# Fitting a nanobody to a mycobacterial DUF402 protein

A phenylalanine sits in a loop of the target, just beyond an arginine and a glutamine, beside strands bearing both aromatic and acidic side chains. This site belongs to a DUF402 domain-containing protein from an unclassified Mycobacterium, and the binder is a 116-residue nanobody.

Target sequence: MEPWGLYMARPTPGRAQFHYLESWLLPSLNLRASVFHFNPGFEREQDFYLDIGSYTPGPHRWTAEDHYLDLVVRSGIGAELCDVDELLTAVRHNLITPEVGERAVQTAVSTVDGLARHGYDLHRWLAGNGMVLTWQT

Starting nanobody: QVQLVESGGGLVQPRGSLRLSCAASGFTFRILVMSWYRQAPGKEREMVSTIFLPFNTTNYSDSVKGRFTISRDNAKNTVYLHMNSLKPEDTAVYYCNAFDYEVDPWGQGTQVTVSS

Structure prediction before any mutation:
């Protein structure tokens, strides 16, 4: 555990799509960055999966709130924003407030901007913010 | 509290159809994987179908390909298993499983019985 984030990893035996999942929770950025270790035949052209949400450390467990938006990062290529329709539906049905929805969009824009300024290299972008991510590749 | 509740099981004739439902509640973060497993008497629990929600990627065991379809209702946090062309070999307790990063709970199961 680092002062800026929490590393988590889980083996996922028996799952069809992937066998290992690694994540970093990044509370100050409202992001969870994940690497899926896909099983043969399920590989995807993605290097990182980013969830937008609120992550709060706690004495027994972390608490999390899903803000619905996510990004798929292909290093050196780009980032794709996903699930805008789910965010809009959630606001419309009062599952989150419009203010939370606005913050989620602001987070998504800031994240894409940060990635774009660093050639869509997640590690380079985050190291510039003092967050050196390591993975058990 | 995280819960998965299955429904839709029952007795059906061969070559008949059923739709199973799994309603998820109590998850703090969005679910990444929803899966159906089954266990026949005296056998190990086996994967039937799974959906990887970030990309809506579906997968099926060879024994059910072309007969079963997994789908999701995005608004209701509910997953379905559409079972067609049912065979006696499909008789089992069907379990829903979800994976949300930290937790991978199971439902209580719903019995599907295919008989003449």
């Amino acid at each position: 555990m680092e002062p800026w984030g929490l590393y988590m990893a889980r083996p996922t035996p028996g799952r069809a799509q992937f066998h290992y999942l690694e994540s970093w929770l990044l509370p100050s950025l409202n992001l969870r960055a994940s690497v899926f270790h896909f099983n043969p035949g399920f590989e995807r052209e993605q290097d990182f999966y980013l969830d937008i949400g609120s992550y709060t450390p706690g004495p027994h467990r972390w608490t999390a709130e899903d803000h619905y938006l996510d990004l798929v990062v292909r290093s050196g290529i780009g980032a794709e924003l996903c699930d805008v329709d789910e965010l809009l539906t959630a606001v419309r049905h009062n599952l989150i407030t419009p203010e939370v929805g606005e913050r989620a969009v602001q987070t998504a824009v800031s994240t894409v901007d940060g990635l774009a300024r660093h050639g869509y290299d997640l590690h380079r972008w985050l190291a510039g913010n003092g967050m050196v991510l390591t993975w058990q590749t | 509290q995280v819960q998965l509740v299955e429904s839709g099981g029952g007795l059906v004739q061969p070559r008949g159809s059923l739709r199973l439902s799994c309603a998820a509640s109590g998850f703090t973060f969005r679910i990444l994987v929803m899966s159906w497993y089954r266990q026949a008497p005296g056998k190990e629990r086996e994967m039937v179908s799974t959906i990887f929600l970030p990309f809506n990627t579906t997968n099926y065991s060879d024994s059910v390909k072309g007969r079963f379809t997994i789908s999701r209702d995005n608004a209701k946090n509910t997953v379905y298993l559409h079972m067609n062309s049912l065979k006696p070999e499909d008789t089992a307790v069907y379990y829903c499983n979800a994976f949300d990063y930290e937790v991978d709970p199971w439902g209580q199961g719903t019995q599907v019985t295919v008989s003449s």

Every structure and every effect on binding here is a computational judgement of a predicted interface, not a measurement. Each mutant is made from the baseline, the best design so far, and compared with it. Mutations are always in the binder, whose loops are CDR1, CDR2 and CDR3. Numbering is sequential along each chain and follows no antibody scheme.

## The three loops and the target's strands

What follows from L to F at position 32 and Y to G at position 101? The modelled interface deteriorates sharply, and the mutant cannot be placed reliably. In the baseline, binder L32 (CDR1) rests against target F36, while binder Y101 (CDR3) covers target L21, S23 and R32. Glycine gives up that ring and phenylalanine may crowd its neighbours, but their effects cannot be separated.

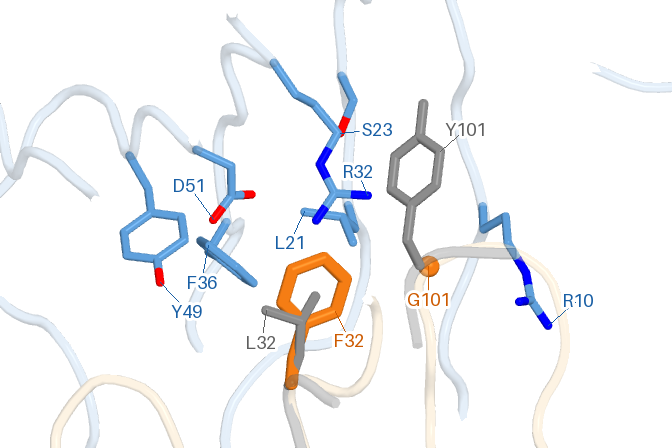
Y to G at position 101 and L to F at position 32, laid onto the baseline pose near target L21, R32 and F36, with old side chains gray, new ones orange and target residues blue. Only one of the repeated predictions is pictured each time, with dashes for its possible hydrogen bonds; a bond that most other predictions lack is treated as absent in the text.

How do S to A at position 35 and F to Y at position 52 fare? They are predicted to diminish binding, and the pose becomes uncertain. Binder S35 (CDR1) only grazes target R15, but binder F52 (CDR2) nestles among target Q17, F18, F36 and F38. An added hydroxyl may suit this largely aromatic patch poorly, though the loss of serine could also matter.

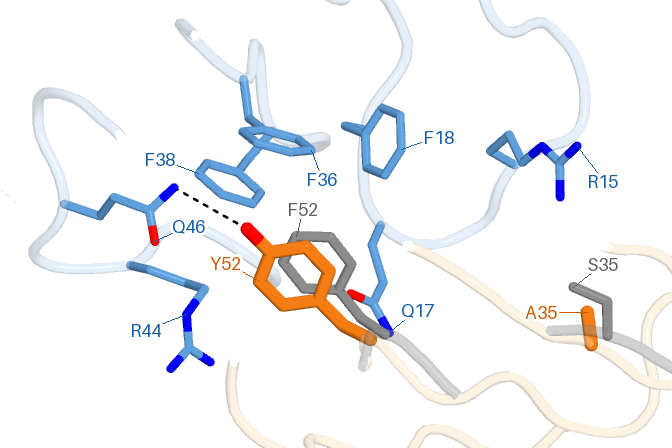
F to Y at position 52 and S to A at position 35, with target R15, F18, F36 and F38.

What about T to N at position 28 and F to H at position 29, both in CDR1? The modelled interface improves, and this mutant becomes the baseline. Binder T28 merely leans on target A64, whereas N28 meets target T63 and hydrogen-bonds to the backbone of W62 and A64. Binder H29 gives up phenylalanine's contact with target Y55, keeps A64 and hydrogen-bonds to target R32. The added polar contacts plausibly account for the pair's gain.

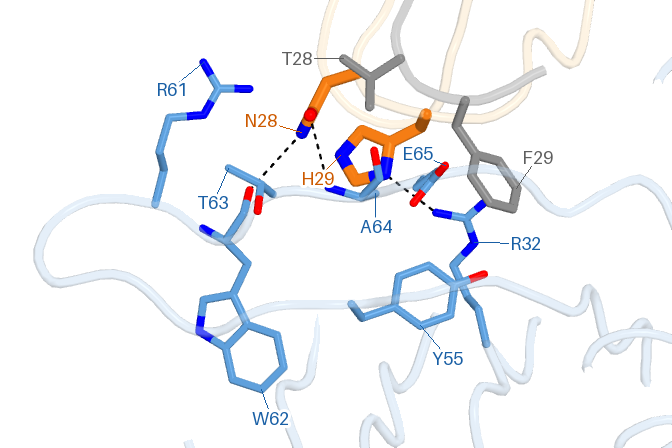
F to H at position 29 and T to N at position 28, with target R32, W62 and A64.

Suppose the mutations are L to P at position 32, T to N at 50, P to L at 54 and F to L at 55? The mutant is far inferior by the score, with no dependable pose. In the baseline's CDR2, T50 skims target A16 and Q17, P54 meets target Y49, and F55 lies against target R44, Q46, Y49 and V72. Moving prolines into and out of loops may reshape them, but no single cause is isolated.

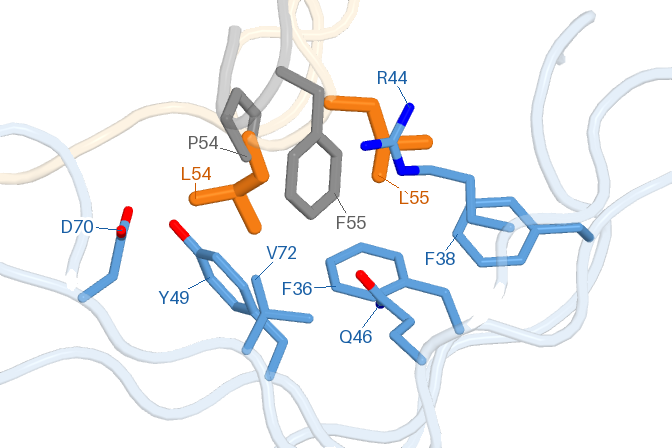
F to L at position 55 and P to L at position 54, laid onto the baseline pose near target Q46, Y49 and V72.

## In and around CDR1 and CDR3

What do H to Y at position 29 and L to F at position 53 do? The modelled interface deteriorates. Binder Y29 still reaches target A64 but lacks histidine's hydrogen bond to target R32, and binder N28 loses its bond to the A64 backbone. CDR2 position 53 makes no lasting contact either way. The lost bonds may explain the decline in this setting.

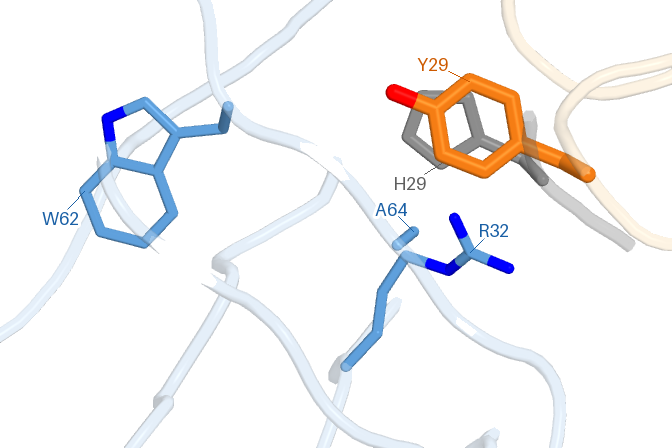
H to Y at position 29, with target R32, W62 and A64.

What is the effect of M to A at position 34 alone? It is predicted to diminish binding. Neither residue at this CDR1 position holds the target, yet binder N28 loses both backbone hydrogen bonds, despite new contacts elsewhere with target A16 and Y49. This position usually faces a nanobody's core, so shrinking it may shift the loop.

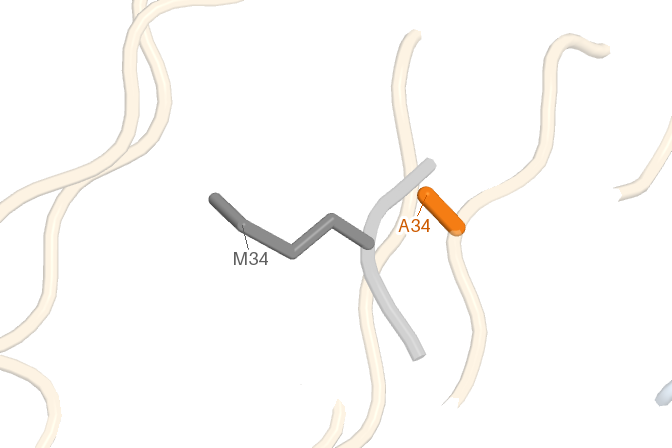
M to A at position 34, with no target residue close enough to draw.

And D to T at position 100, in CDR3? This mutant is superior by the score and becomes the baseline. Binder D100 has no stable contact, but the backbones of T100 and Y101 now hydrogen-bond to target R10. Binder R30 adds contacts with target D51 and the L69 backbone, while binder N28 and H29 lose their hydrogen bonds. Threonine's branched side chain may favor an extended backbone suited to the target's strand.

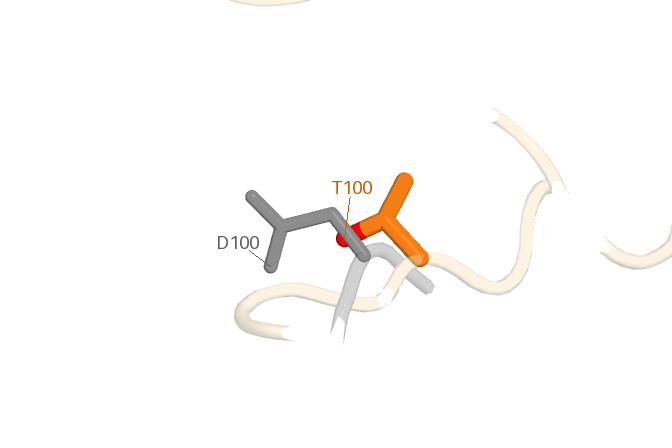
D to T at position 100, with no target residue near enough to be shown.

## The rim of the site and its aspartate cluster

How does F to L at position 55 fare by itself? The modelled interface is essentially unchanged, and the baseline stays. Binder L55 keeps phenylalanine's contacts with target Q46 and V72 and trades target F38 for R44. An aromatic ring appears unnecessary here.

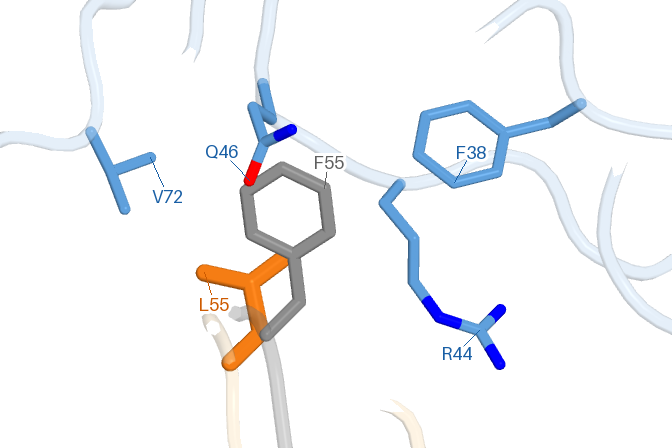
F to L at position 55, with target F38, R44, Q46 and V72.

What comes of H to Y at position 29 with V to L at position 103? The pair is inferior by the score. Binder Y29 reaches target A64, where histidine now has no lasting contact, and CDR3 position 103 only brushes target R10 either way. Binder E102 gains a salt bridge to target R61, while binder R30 loses its bond to the target L69 backbone. These mixed changes do not clearly explain the result.

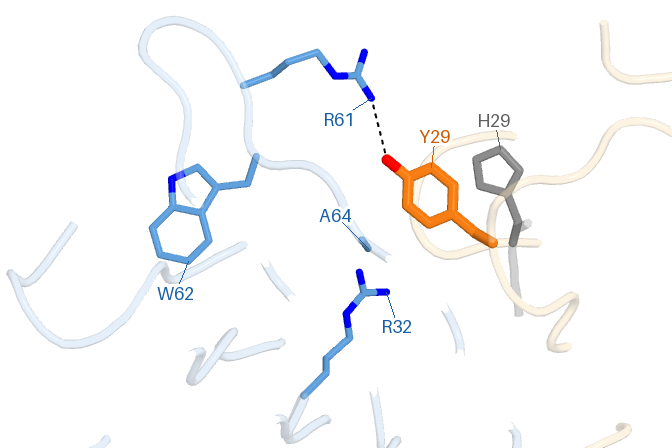
H to Y at position 29, with target R32, R61 and A64.

Now take N to H at position 28, R to E at 30, F to Q at 52 and N to M at 59: what happens? Predicted binding diminishes greatly, and no trustworthy pose emerges. In the baseline, binder R30 (CDR1) forms salt bridges with target D51, D66 and D70, which would probably repel glutamate. The mutant also removes binder F52's ring and alters binder N59 (CDR2) beside target F42, so the damage may be shared.

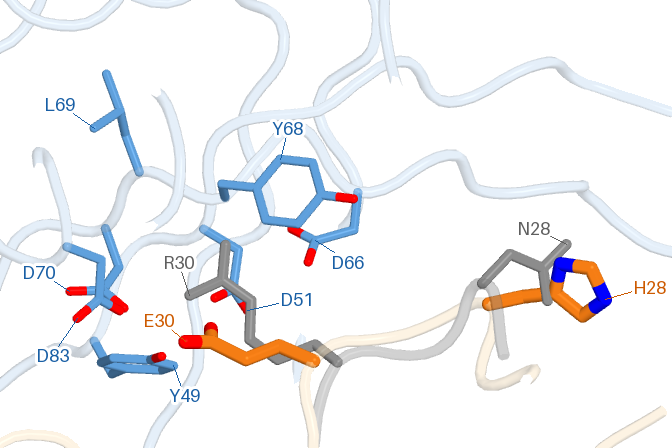
R to E at position 30 and N to H at position 28, laid onto the baseline pose near target D51, D66 and D70.

What does R to D at position 30 do alone? The modelled interface deteriorates. Arginine's salt bridges vanish, along with its hydrogen bonds to target Y49 and the backbone of Y68 and L69, and binder D30 hardly reaches target D66. This single mutation suggests that the acidic cluster needs a long, positively charged partner.

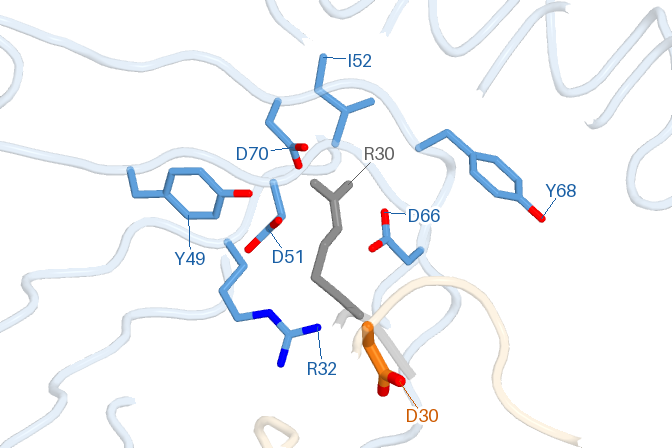
R to D at position 30, with target D51, D66, Y68 and D70.

## CDR2 and the arginines facing CDR3

What if H to Y at position 29, L to F at 53 and F to L at 55 come together? They are predicted to boost binding, and all three enter the baseline. Binder L55 keeps target V72 and exchanges F38 and Q46 for E80, while positions 29 and 53 make no persistent contact. Binder S35 gains a hydrogen bond to target Q17, and framework M47 meets target A16. Each mutation has already appeared without benefit, so the gain probably depends on the combination or on the binder's T100.

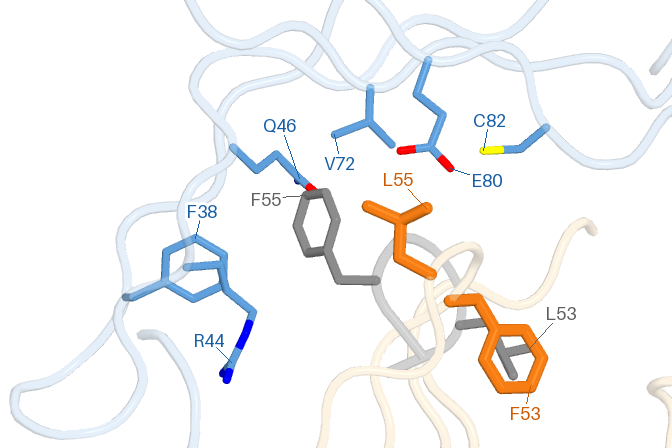
F to L at position 55 and L to F at position 53, with target Q46, V72 and E80.

Where do L to F at position 55, F to N at 99 and D to E at 104 lead? The mutant is far inferior by the score, and its placement is unresolved. In the baseline's CDR3, F99 touches target R10, T12, R15, F18, L21 and F36, and D104 forms salt bridges with both arginines. Small, polar asparagine is the likeliest cause, since it cannot fill the ring's space, but it is not tested alone.

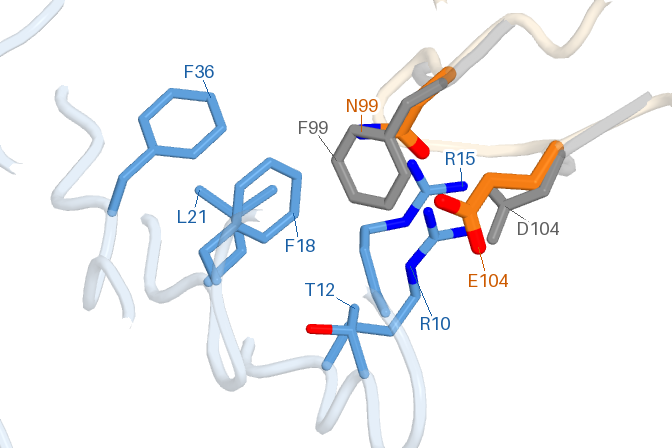
F to N at position 99 and D to E at position 104, laid onto the baseline pose near target R10, R15, F18 and L21.

What results from M to A at position 34, P to A at 54, V to L at 103 and D to E at 104? The modelled interface improves, and all four are carried forward. Binder E104 keeps both salt bridges and also lies along target R10, and framework N74 gains a hydrogen bond to target E86. Binder A54 retains target Y49 but loses proline's contacts with D70, V72 and C82, while positions 34 and 103 stay peripheral. Glutamate's reach may help, but no mutation earns sole credit, and A34 on its own lowers predicted binding in an earlier baseline.

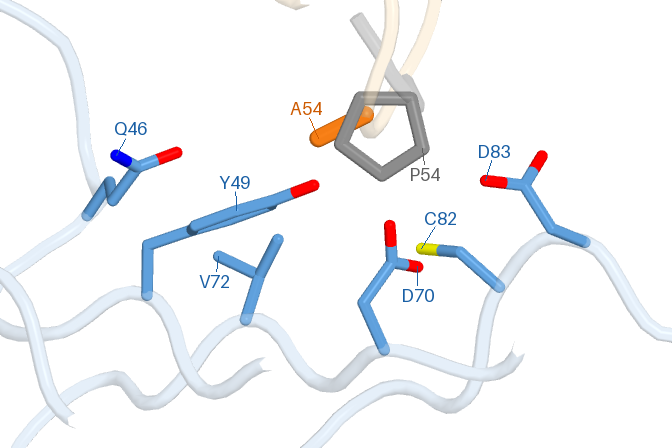
P to A at position 54, with target Y49, D70, V72 and C82.

How about T to I at position 50 and A to I at position 98? Together they are predicted to diminish binding. Binder I50 still touches target Q17 but lacks threonine's hydroxyl and its hydrogen bond, and I98 (CDR3) loses alanine's faint contact with target R15. Binder S35 also releases target Q17, and binder F52 leaves Q17 and F18. Added bulk may push this target loop away, outweighing binder R30's new contacts.

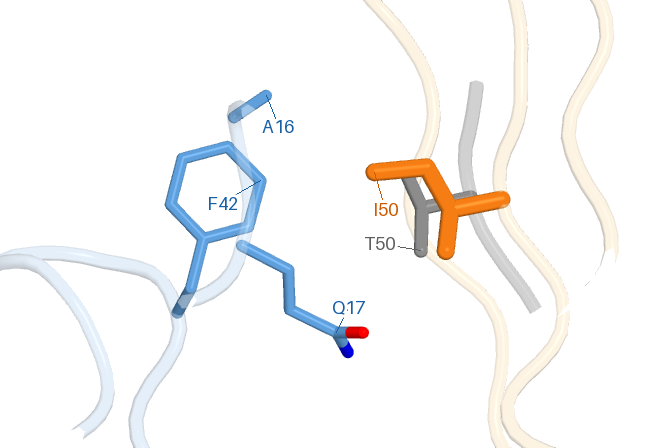
T to I at position 50, with target A16, Q17 and F42.

What happens with L to G at position 55, T to S at 57, T to D at 100 and E to D at 104? The modelled interface deteriorates severely. Binder G55 loses leucine's hold on target V72, E80 and C82, and S57 (CDR2) loses threonine's hydrogen bond to target R44. Binder D100 lacks the backbone bond to target R10, and D104 only skirts R10 and R15. Aspartate makes those salt bridges in earlier designs, so their loss probably reflects a wider loosening.

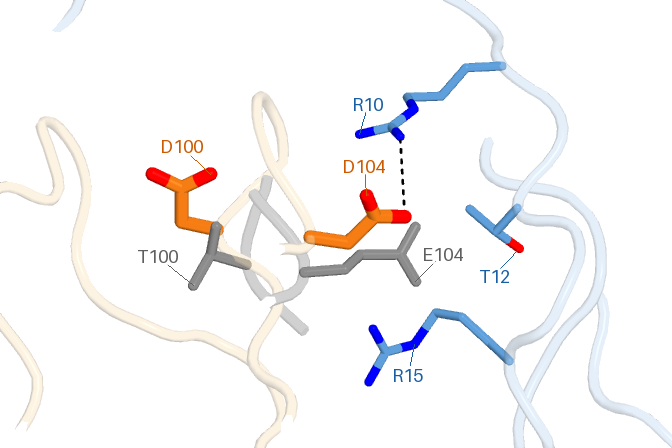
E to D at position 104 and T to D at position 100, with target R10, T12 and R15.

How do L to I at position 32, T to L at 100, E to D at 102 and E to M at 104 compare? They are predicted to diminish binding markedly, leaving no credible pose. In the baseline, binder L32 meets target Y49, T100 bonds to target R10, and E102 scarcely reaches it. Neutral methionine cannot replace binder E104's salt bridges to target R10 and R15, which is one plausible cause among several.

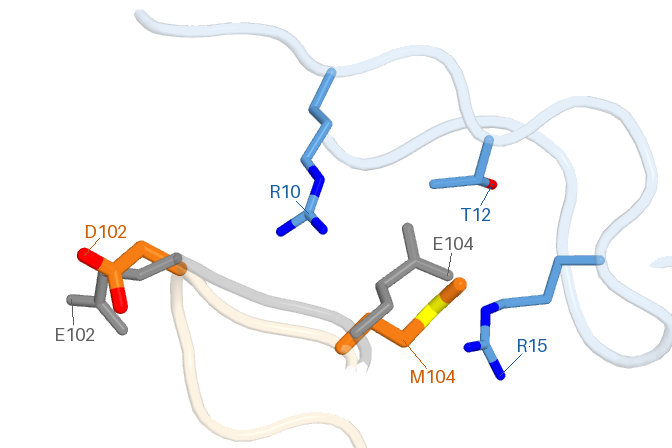
E to M at position 104 and E to D at position 102, laid onto the baseline pose near target R10, T12 and R15.

## The whole interface

The best design is the baseline that gains A34, A54, L103 and E104 on top of N28, Y29, F53, L55 and T100. It is far superior to the start by the score, and its interface is predicted with confidence.

Final nanobody: QVQLVESGGGLVQPRGSLRLSCAASGFNYRILVASWYRQAPGKEREMVSTIFFALNTTNYSDSVKGRFTISRDNAKNTVYLHMNSLKPEDTAVYYCNAFTYELEPWGQGTQVTVSS

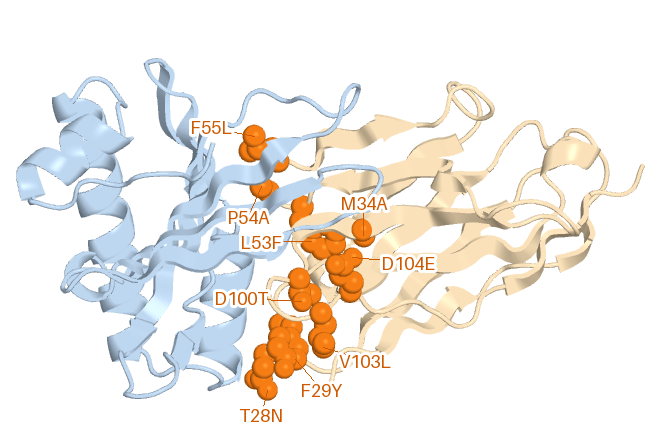
The final complex, with the target pale blue, the binder pale orange and side chains that differ from the start as orange spheres.

The predictions favor charges matched to the target: arginine at binder position 30 for target D51, D66, D70 and D83, and an acid at 104 for target R10 and R15. They favor aromatic rings at binder positions 52, 99 and 101, against the surface around target F18, F38 and L21, although the evidence comes from contacts and combined mutations. Threonine at binder position 100 appears to help the backbone bond to target R10. Small polar residues at binder positions 35, 50 and 57 suit target Q17 and R44, and leucine suffices at 55 beside target V72.

The predictions disfavor an acid at binder position 30 and, less directly, stripping those rings, neutralizing 104, glycine at 55 or added bulk at 50 and 98. Binder positions 29, 34, 53 and 103 make little contact in the final model, and mutations there are best judged in combination.